Engineer: One target asparagine, at the end of a helix, lies against neighboring residues of our nanobody's CDR1. It belongs to an archaeal NifU family SUF system FeS assembly protein, or possibly one domain of it.

Target: MSWTYNDEVMDRYQNPVKNGRMDNCDIKIDEASTTCGDKVVLYIKTNGNKIEDMRWEGDGCILSVVSTDLFCENSIGKEIRSIKETDDLAFVENFPVKISPGRINCVLLPLRAFRRGAKEK

Starting nanobody: QVQLVESGGGLVQAGGSLRLSCAASGRTSITNYMGWFRQAPGKEREFVAAINGRGESTYYADSVKGRFTISRDNAKNTVYLQMNSLKPEDTAVYYCAADRGFDVSYSDSEYDYWGQGTQVTVSS

Backbone model:
């Protein structure tokens, strides 16, 4: 195997902290990936232009799950516009392990879903 | 949830060198950027340098570029600032900071976690 996941990635995959629905959310985003049946639903509670809480449901590869859970946790307290303006390359470079070009879309899934579905005031 | 402790400050002559360290503990997996800010007496706190989580991208204020180098050792959860060719105008309290943001920020208001600061004094 020419690449491996580290313990941190595997721990988050097995024990996500933002996985679960949010019935009383302000924004719900349903995004299906064109790769291997990955699907994510984002549940977003806002306070003005800032994220109060974000949770997710779905199934996907290790990279999609870990990226989505990290995205949700790191978005709390941030402005919607700031998240939407995040550079794709910067986002991928912050992922805990290096990502092959063929896997970049799995990491970008939550950011792209957010950009397409989160409205500004 | 993240604690940052700076060390390595002190008194040094102009033209000299100093290395600052910032040890991080707690939920360090949620910090995407770590960096250094500084505040001279009577001035606003200003950006010095930042580094991303894997240490592959570095960012510097124009006033320190070429003289300062930021690096990190993720096995030790520690970020370093190597300061060379020091000038009296580098005299300040240096603060380590961490940010959960998705892109680098040069504004101190965007950083979530802060250390207590370490004094650097450069004598002429």
């Amino acid at each position: 195997m020419s690449w491996t996941y580290n313990d941190e990635v595997m721990d988050r995959y097995q024990n996500p902290v933002k996985n679960g629905r949010m019935d009383n959310c302000d924004i719900k985003i349903d995004e299906a990936s064109t790769t291997c049946g990955d699907k994510v639903v984002l549940y977003i509670k806002t306070n003005g232009n800032k994220i109060e809480d974000m949770r997710w449901e779905g199934d996907g590869c290790i990279l999609s799950v870990v990226s989505t859970d990290l995205f949700c946790e790191n978005s709390i307290g941030k402005e919607i516009r700031s998240i939407k303006e995040t550079d794709d390359l910067a986002f991928v470079e912050n992922f805990p392990v290096k990502i092959s070009p063929g896997r970049i879309n799995c990491v970008l899934l939550p950011l792209r879903a957010f950009r397409r579905g989160a409205k500004e005031k | 949830q993240v604690q940052l402790v700076e060390s390595g400050g002190g008194l040094v002559q102009a033209g000299g060198s100093l290395r600052l360290s910032c040890a991080a503990s707690g939920r360090t997996s949620i910090t995407n950027y770590m960096g250094w800010f500084r505040q001279a007496p009577g001035k606003e706190r200003e950006f010095v340098a930042a580094i991303n989580g894997r240490g592959e991208s570095t960012y510097y204020a124009d006033s320190v570029k070429g003289r300062f180098t930021i690096s990190r050792d993720n096995a030790k959860n520690t970020v370093y600032l190597q300061m060379n060719s020091l000038k009296p105008e580098d005299t300040a309290v240096y603060y380590c900071a961490a940010d959960r943001g998705f892109d680098v920020s040069y504004s101190d208001s965007e950083y979530d976690y802060w250390g207590q600061g370490t004094q650097v004094t450069v004598s002429s």

Analyst: That is target N94, with each chain numbered sequentially, not by an antibody scheme. The structures are modeled, so every effect on binding is a prediction, not a measurement.

Engineer: Binder T31, in CDR1, has no steady target contact. Would swapping the starting design for the T31I mutant improve our hit?

Analyst: Yes, a predicted improvement, so it becomes the parent sequence. I31 makes no steady contact either, but binder S29 gains a hydrogen bond to target R12, and binder R100 to the backbone of target N74. The effect may be indirect, through loop shape.

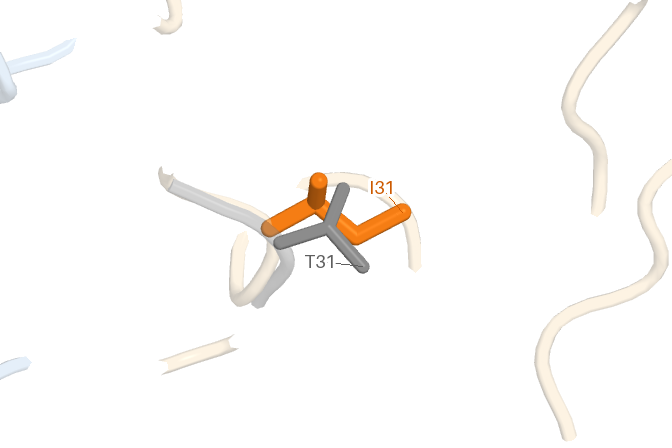
T31I, with no target residue near enough to draw; close-ups show old side chains gray, new ones orange and target residues blue. The close-ups each come from a single predicted structure, whose polar contacts are dashed; a bond that most other predictions lack is treated as absent in the text.

Engineer: Its neighbor I30 rests against target E73. Does the I30S mutant bind more tightly than the parent sequence?

Analyst: No, less tightly in the model. The S30 backbone hydrogen-bonds to target N74, but the E73 packing goes, as do hydrogen bonds from binder S57 and R100. Serine is probably too small to cover that surface.

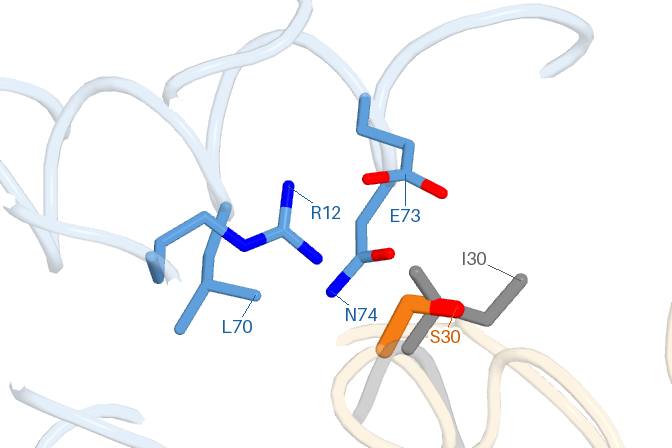
I30S with target R12, L70, E73 and N74.

Engineer: G101, in CDR3, only grazes target K78 and N94. What happens to binding with G101K?

Analyst: Predicted binding deteriorates sharply, and the mutant has no reliable placement. Lysine may crowd the loop and repel target K78.

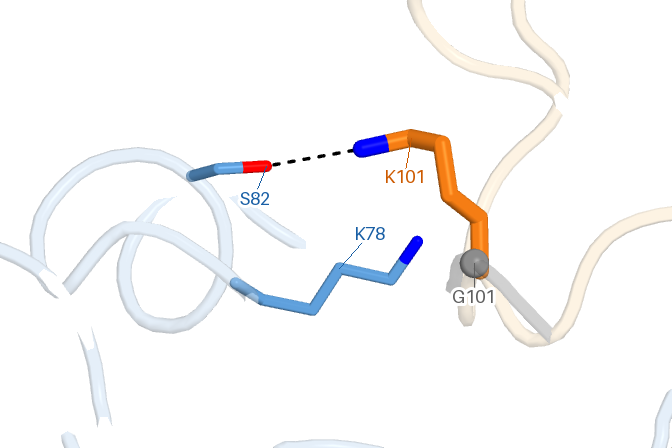
G101K with target K78 and S82.

Engineer: R54, in CDR2, hydrogen-bonds to the target backbone at E93, F95 and V97, and lies against E93, P96, V97 and K98. After R54L, is binding more or less avid?

Analyst: Far less avid, the model suggests. Leucine still touches target E93, V97 and K98, but its side chain cannot donate hydrogen bonds. This stretch of backbone seems to need arginine's polar tip.

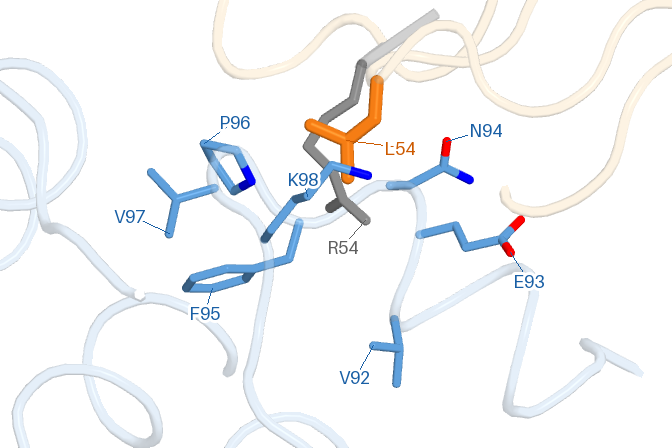
R54L with target V92 through K98.

Engineer: F102, in CDR3, nestles among target F71, N74, S75, I83, T86 and F91. True or false: F102I would favor binding.

Analyst: False; it is predicted to disfavor binding strongly, with no dependable pose. A shorter, branched side chain probably cannot fill this partly aromatic pocket as a flat ring does.

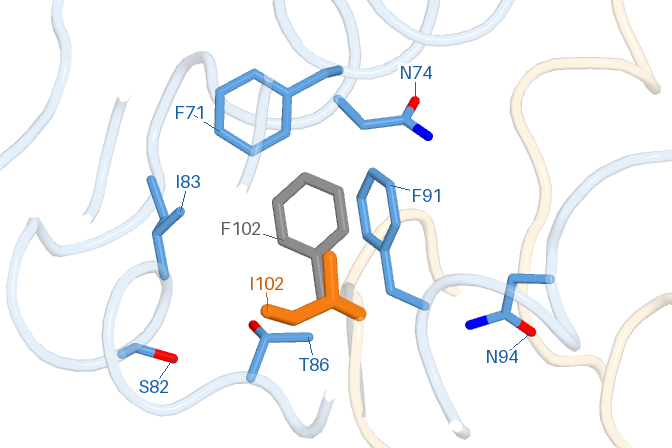
F102I laid onto the parent's pose, with target F71, N74, I83, T86 and F91.

Engineer: Y33, in CDR1, leans on target N94. Identify the impact of Y33L on binding strength.

Analyst: Computed strength decreases greatly, and the pose is uncertain. The ring likely gives the asparagine a broad face that leucine lacks.

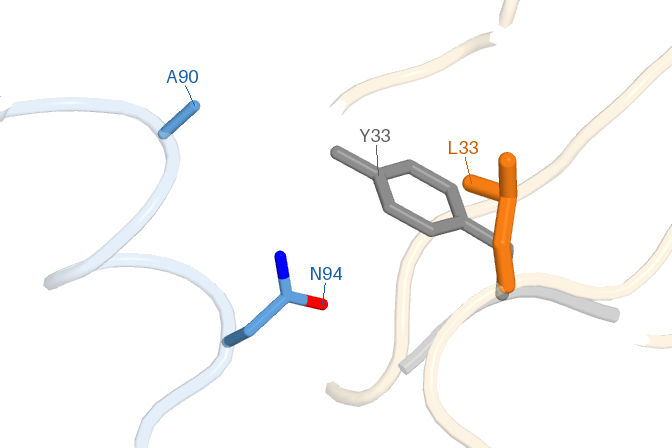
Y33L with target A90 and N94.

Engineer: Back to G101 and its light touch on target K78 and N94. Would the G101D mutant improve on the parent sequence?

Analyst: No, a predicted setback, even though D101 forms a salt bridge with target K78. Both charges fare worse here, so losing glycine's small size or flexibility may be the shared cost.

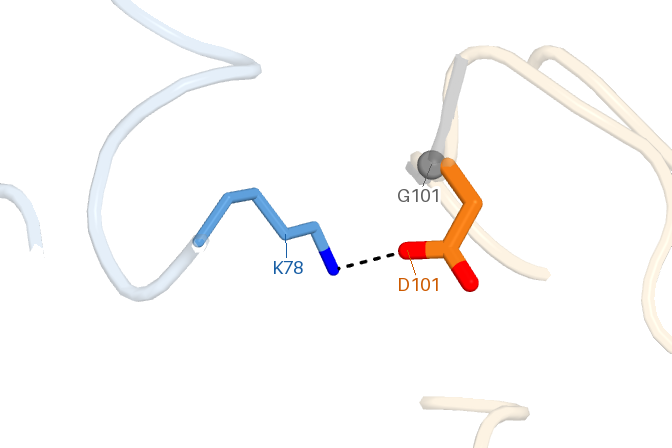
G101D with target K78.

Engineer: D112, in CDR3, pairs with target K78 in the starting design but only brushes it now. Does the D112K mutant bind more tightly?

Analyst: No, much less tightly by prediction, with no convincing pose. The charge reversal may repel K78 or disturb CDR3 itself.

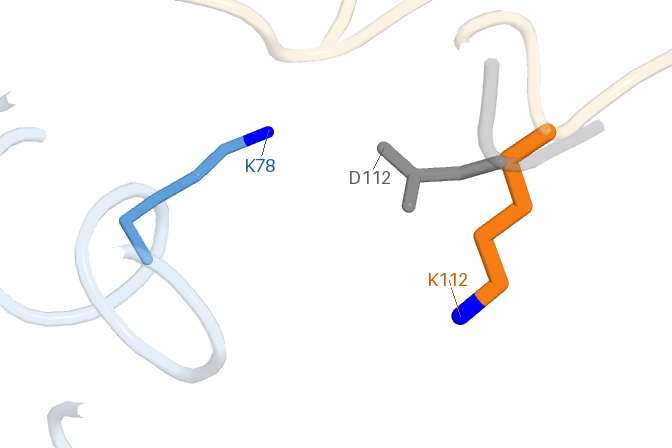
D112K with target K78.

Engineer: N32, in CDR1, sits against target N94. What happens with N32H?

Analyst: Modeled binding deteriorates badly. H32 keeps the N94 contact and adds packing and a hydrogen bond to target N74, so the contacts don't explain the loss.

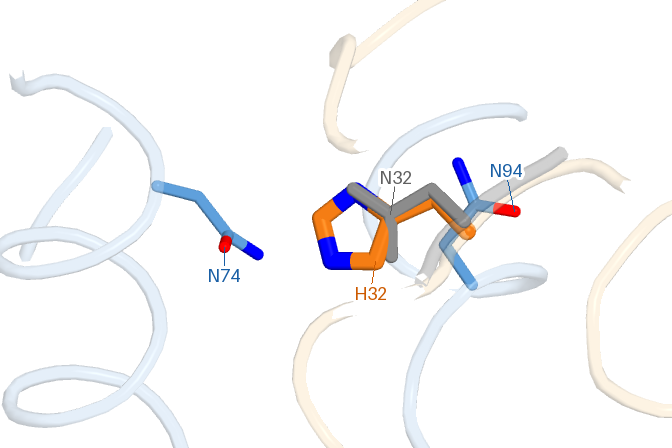
N32H with target N74 and N94.

Engineer: Besides N32 on target N94 and F102 in its pocket, binder R100 hydrogen-bonds to the target backbone at E73, N74 and I76, near the like-charged K78. Is N32T+R100Y+F102K more or less avid?

Analyst: Much less avid in the prediction, with no trustworthy placement. Putting a charge in a greasy pocket and removing arginine's hydrogen bonds could both hurt, but the blame can't be divided.

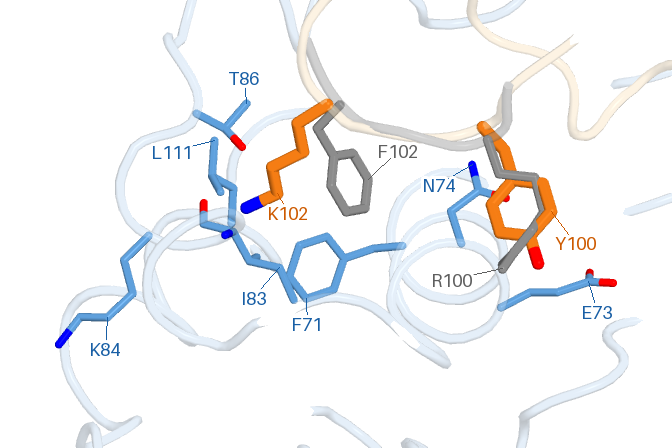
F102K and R100Y laid onto the parent's pose, with target F71, E73, N74, I83 and T86.

Engineer: G101 still just skims target K78 and N94. True or false: G101F would favor binding.

Analyst: False; the model has it disfavoring binding. The ring meets target K78, S82 and I83, but binder F102 loses touch with target S75. Every replacement tried trails glycine, suggesting the loop needs room or flexibility here.

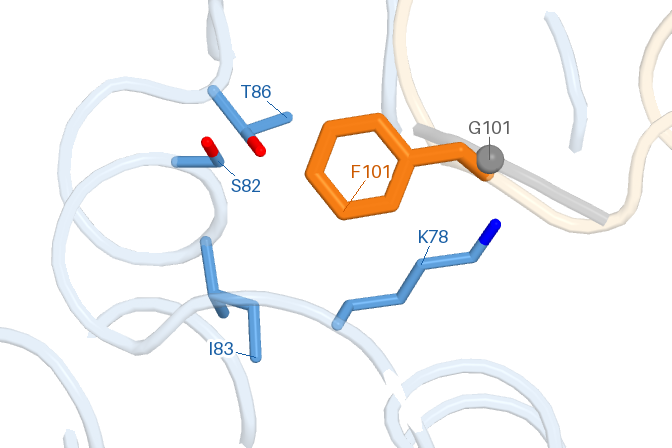
G101F with target K78, S82, I83 and T86.

Engineer: S29, in CDR1, touches target E8 and hydrogen-bonds to R12. Identify the impact of S29Y.

Analyst: Predicted strength is essentially unaffected, so the parent sequence stays. Tyrosine loses the R12 bond and hardly reaches E8, while the backbones of binder I30 and R100 gain hydrogen bonds to target N74. These changes may cancel.

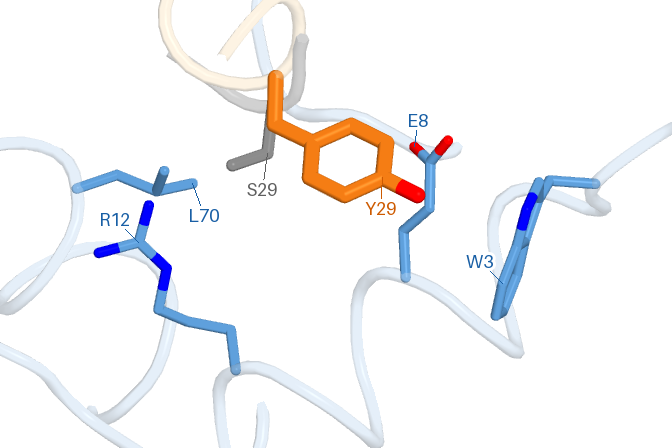
S29Y with target W3, E8, R12 and L70.

Engineer: Return to N32, resting on target N94. Would the N32M mutant improve our hit?

Analyst: Yes, a computed improvement, and the new parent sequence. M32 keeps N94 and reaches target L70. The backbones of binder I30 and R100 now hydrogen-bond to target N74, and that of binder G53 to N94. A flexible, nonpolar chain seems to fit where histidine's rigid ring may not.

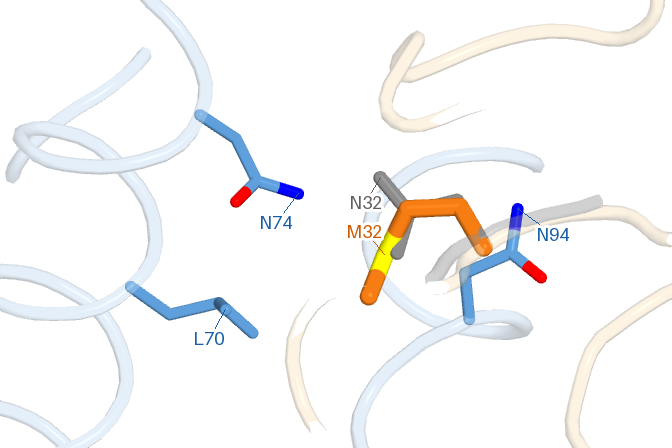
N32M with target L70, N74 and N94.

Engineer: M32 now spans target L70 and N94, E56 in CDR2 grazes target K98, and S107 in CDR3 has no steady contact. Does M32F+E56D+S107G bind more tightly?

Analyst: No, far less tightly, as modeled. F32 trades target L70 for N74, D56 sits near the like-charged target E93, and G107 makes no steady contact. Binder R54 also loses its bond to the target's V97 backbone. A ring at 32 echoes the histidine result, but no mutation is isolated.

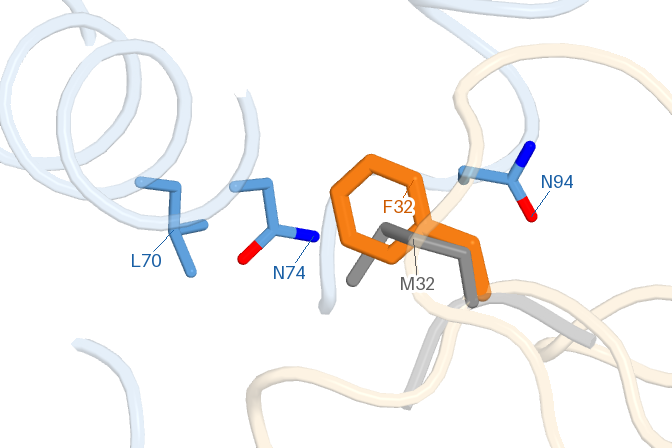
M32F with target L70, N74 and N94.

Engineer: In CDR2, the G53 backbone hydrogen-bonds to target N94, and S57 to target E93. In CDR3, D99 forms a salt bridge with target K78. What happens with G53R+S57R+D99N?

Analyst: Predicted binding improves, and all three mutations enter the parent sequence. R53 keeps the backbone bond, lies along target N94 and P96, and forms a salt bridge with E8. R57 packs and pairs with target E93. Both N99 and binder D112 lose the bridge to K78. Matching the target's acids plausibly outweighs that, though the credit belongs to the set.

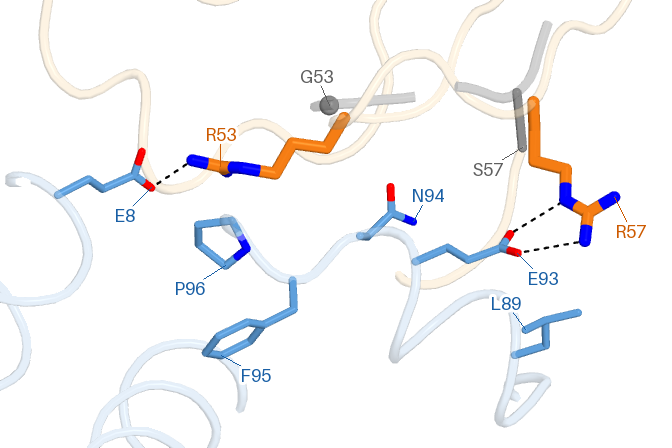
G53R and S57R with target E8, E93, N94 and P96.

Engineer: R53 now engages target E8, N94 and P96, R54 holds the target backbone at V92, E93, F95 and V97, and D103 in CDR3 touches target T86. Is R53Q+R54M+D103G more or less avid?

Analyst: Far less avid, the model indicates. Q53 only skims target N94 through P96, M54 retains just packing against P96 and K98, and G103 loses contact. Binder S29 releases target R12. Binder N52 gains a bond to N94 and D112 regains K78, evidently not enough. Losing R54's hydrogen bonds fits the leucine result, though the other mutations may contribute.

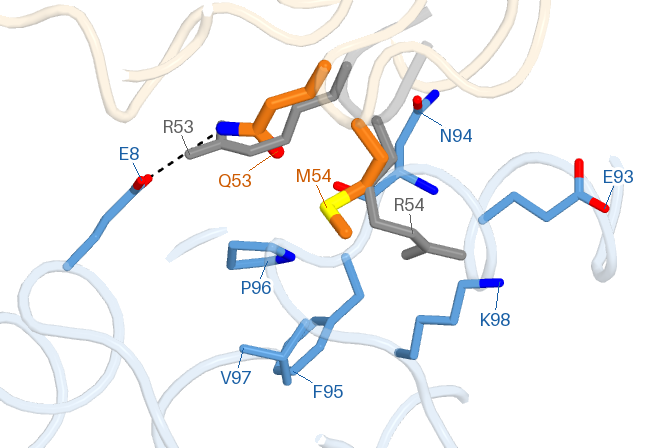
R54M and R53Q with target E8 and E93 through K98.

Engineer: Y33 currently both hydrogen-bonds to target N94 and packs against it. True or false: Y33R would favor binding.

Analyst: False; it is expected to disfavor binding. Arginine scarcely reaches N94, and binder F102 loses contact with target I83. As with leucine, the missing ring is the likely cause.

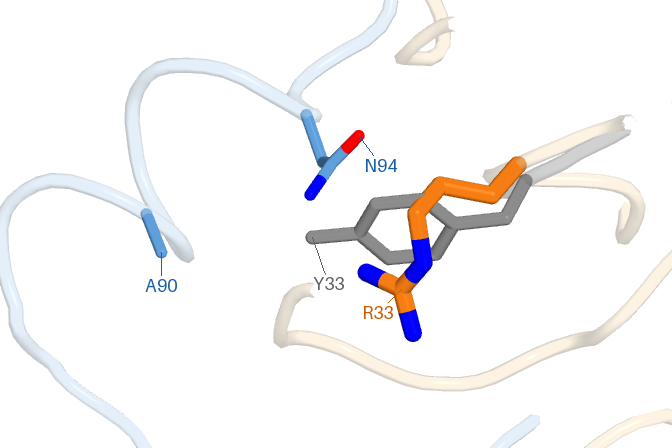
Y33R with target A90 and N94.

Engineer: Which design comes out best overall?

Analyst: The one carrying T31I+N32M+G53R+S57R+D99N. It is predicted to bind far better than the start, with a confidently modeled interface.

Its sequence: QVQLVESGGGLVQAGGSLRLSCAASGRTSIIMYMGWFRQAPGKEREFVAAINRRGERTYYADSVKGRFTISRDNAKNTVYLQMNSLKPEDTAVYYCAANRGFDVSYSDSEYDYWGQGTQVTVSS

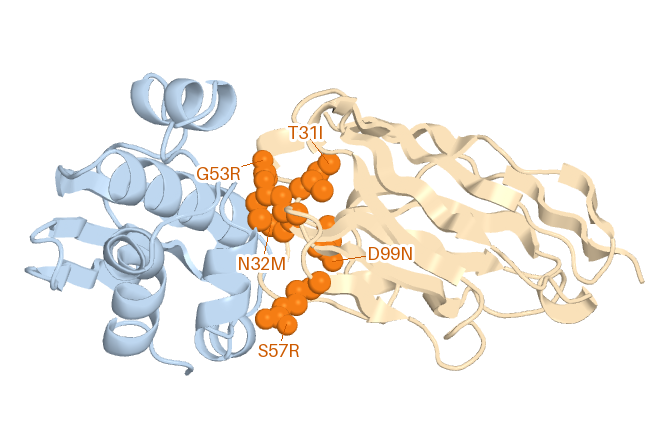
The final complex, target pale blue and binder pale orange, with side chains that differ from the start as orange spheres.

Engineer: So what does this target want from a binder?

Analyst: The predictions favor phenylalanine at binder 102 for the pocket around target F71, I83 and F91, and arginine at 54 for the target backbone from V92 to V97. Around target N94, they favor tyrosine at 33 and a flexible methionine at 32 that also reaches L70. Isoleucine suits 30, against target E73, and helps at 31 without steady contact.

Arginines at 53 and 57, facing target E8 and E93, are favored as a set with N99. R100 bonds to the target backbone near N74, though it is never changed alone. Position 29 tolerates tyrosine.

The predictions argue against replacing G101, putting lysine at 112 or a ring at 32, and giving up the rings at 33 and 102 or the arginine at 54. An added contact alone does not guarantee better predicted binding.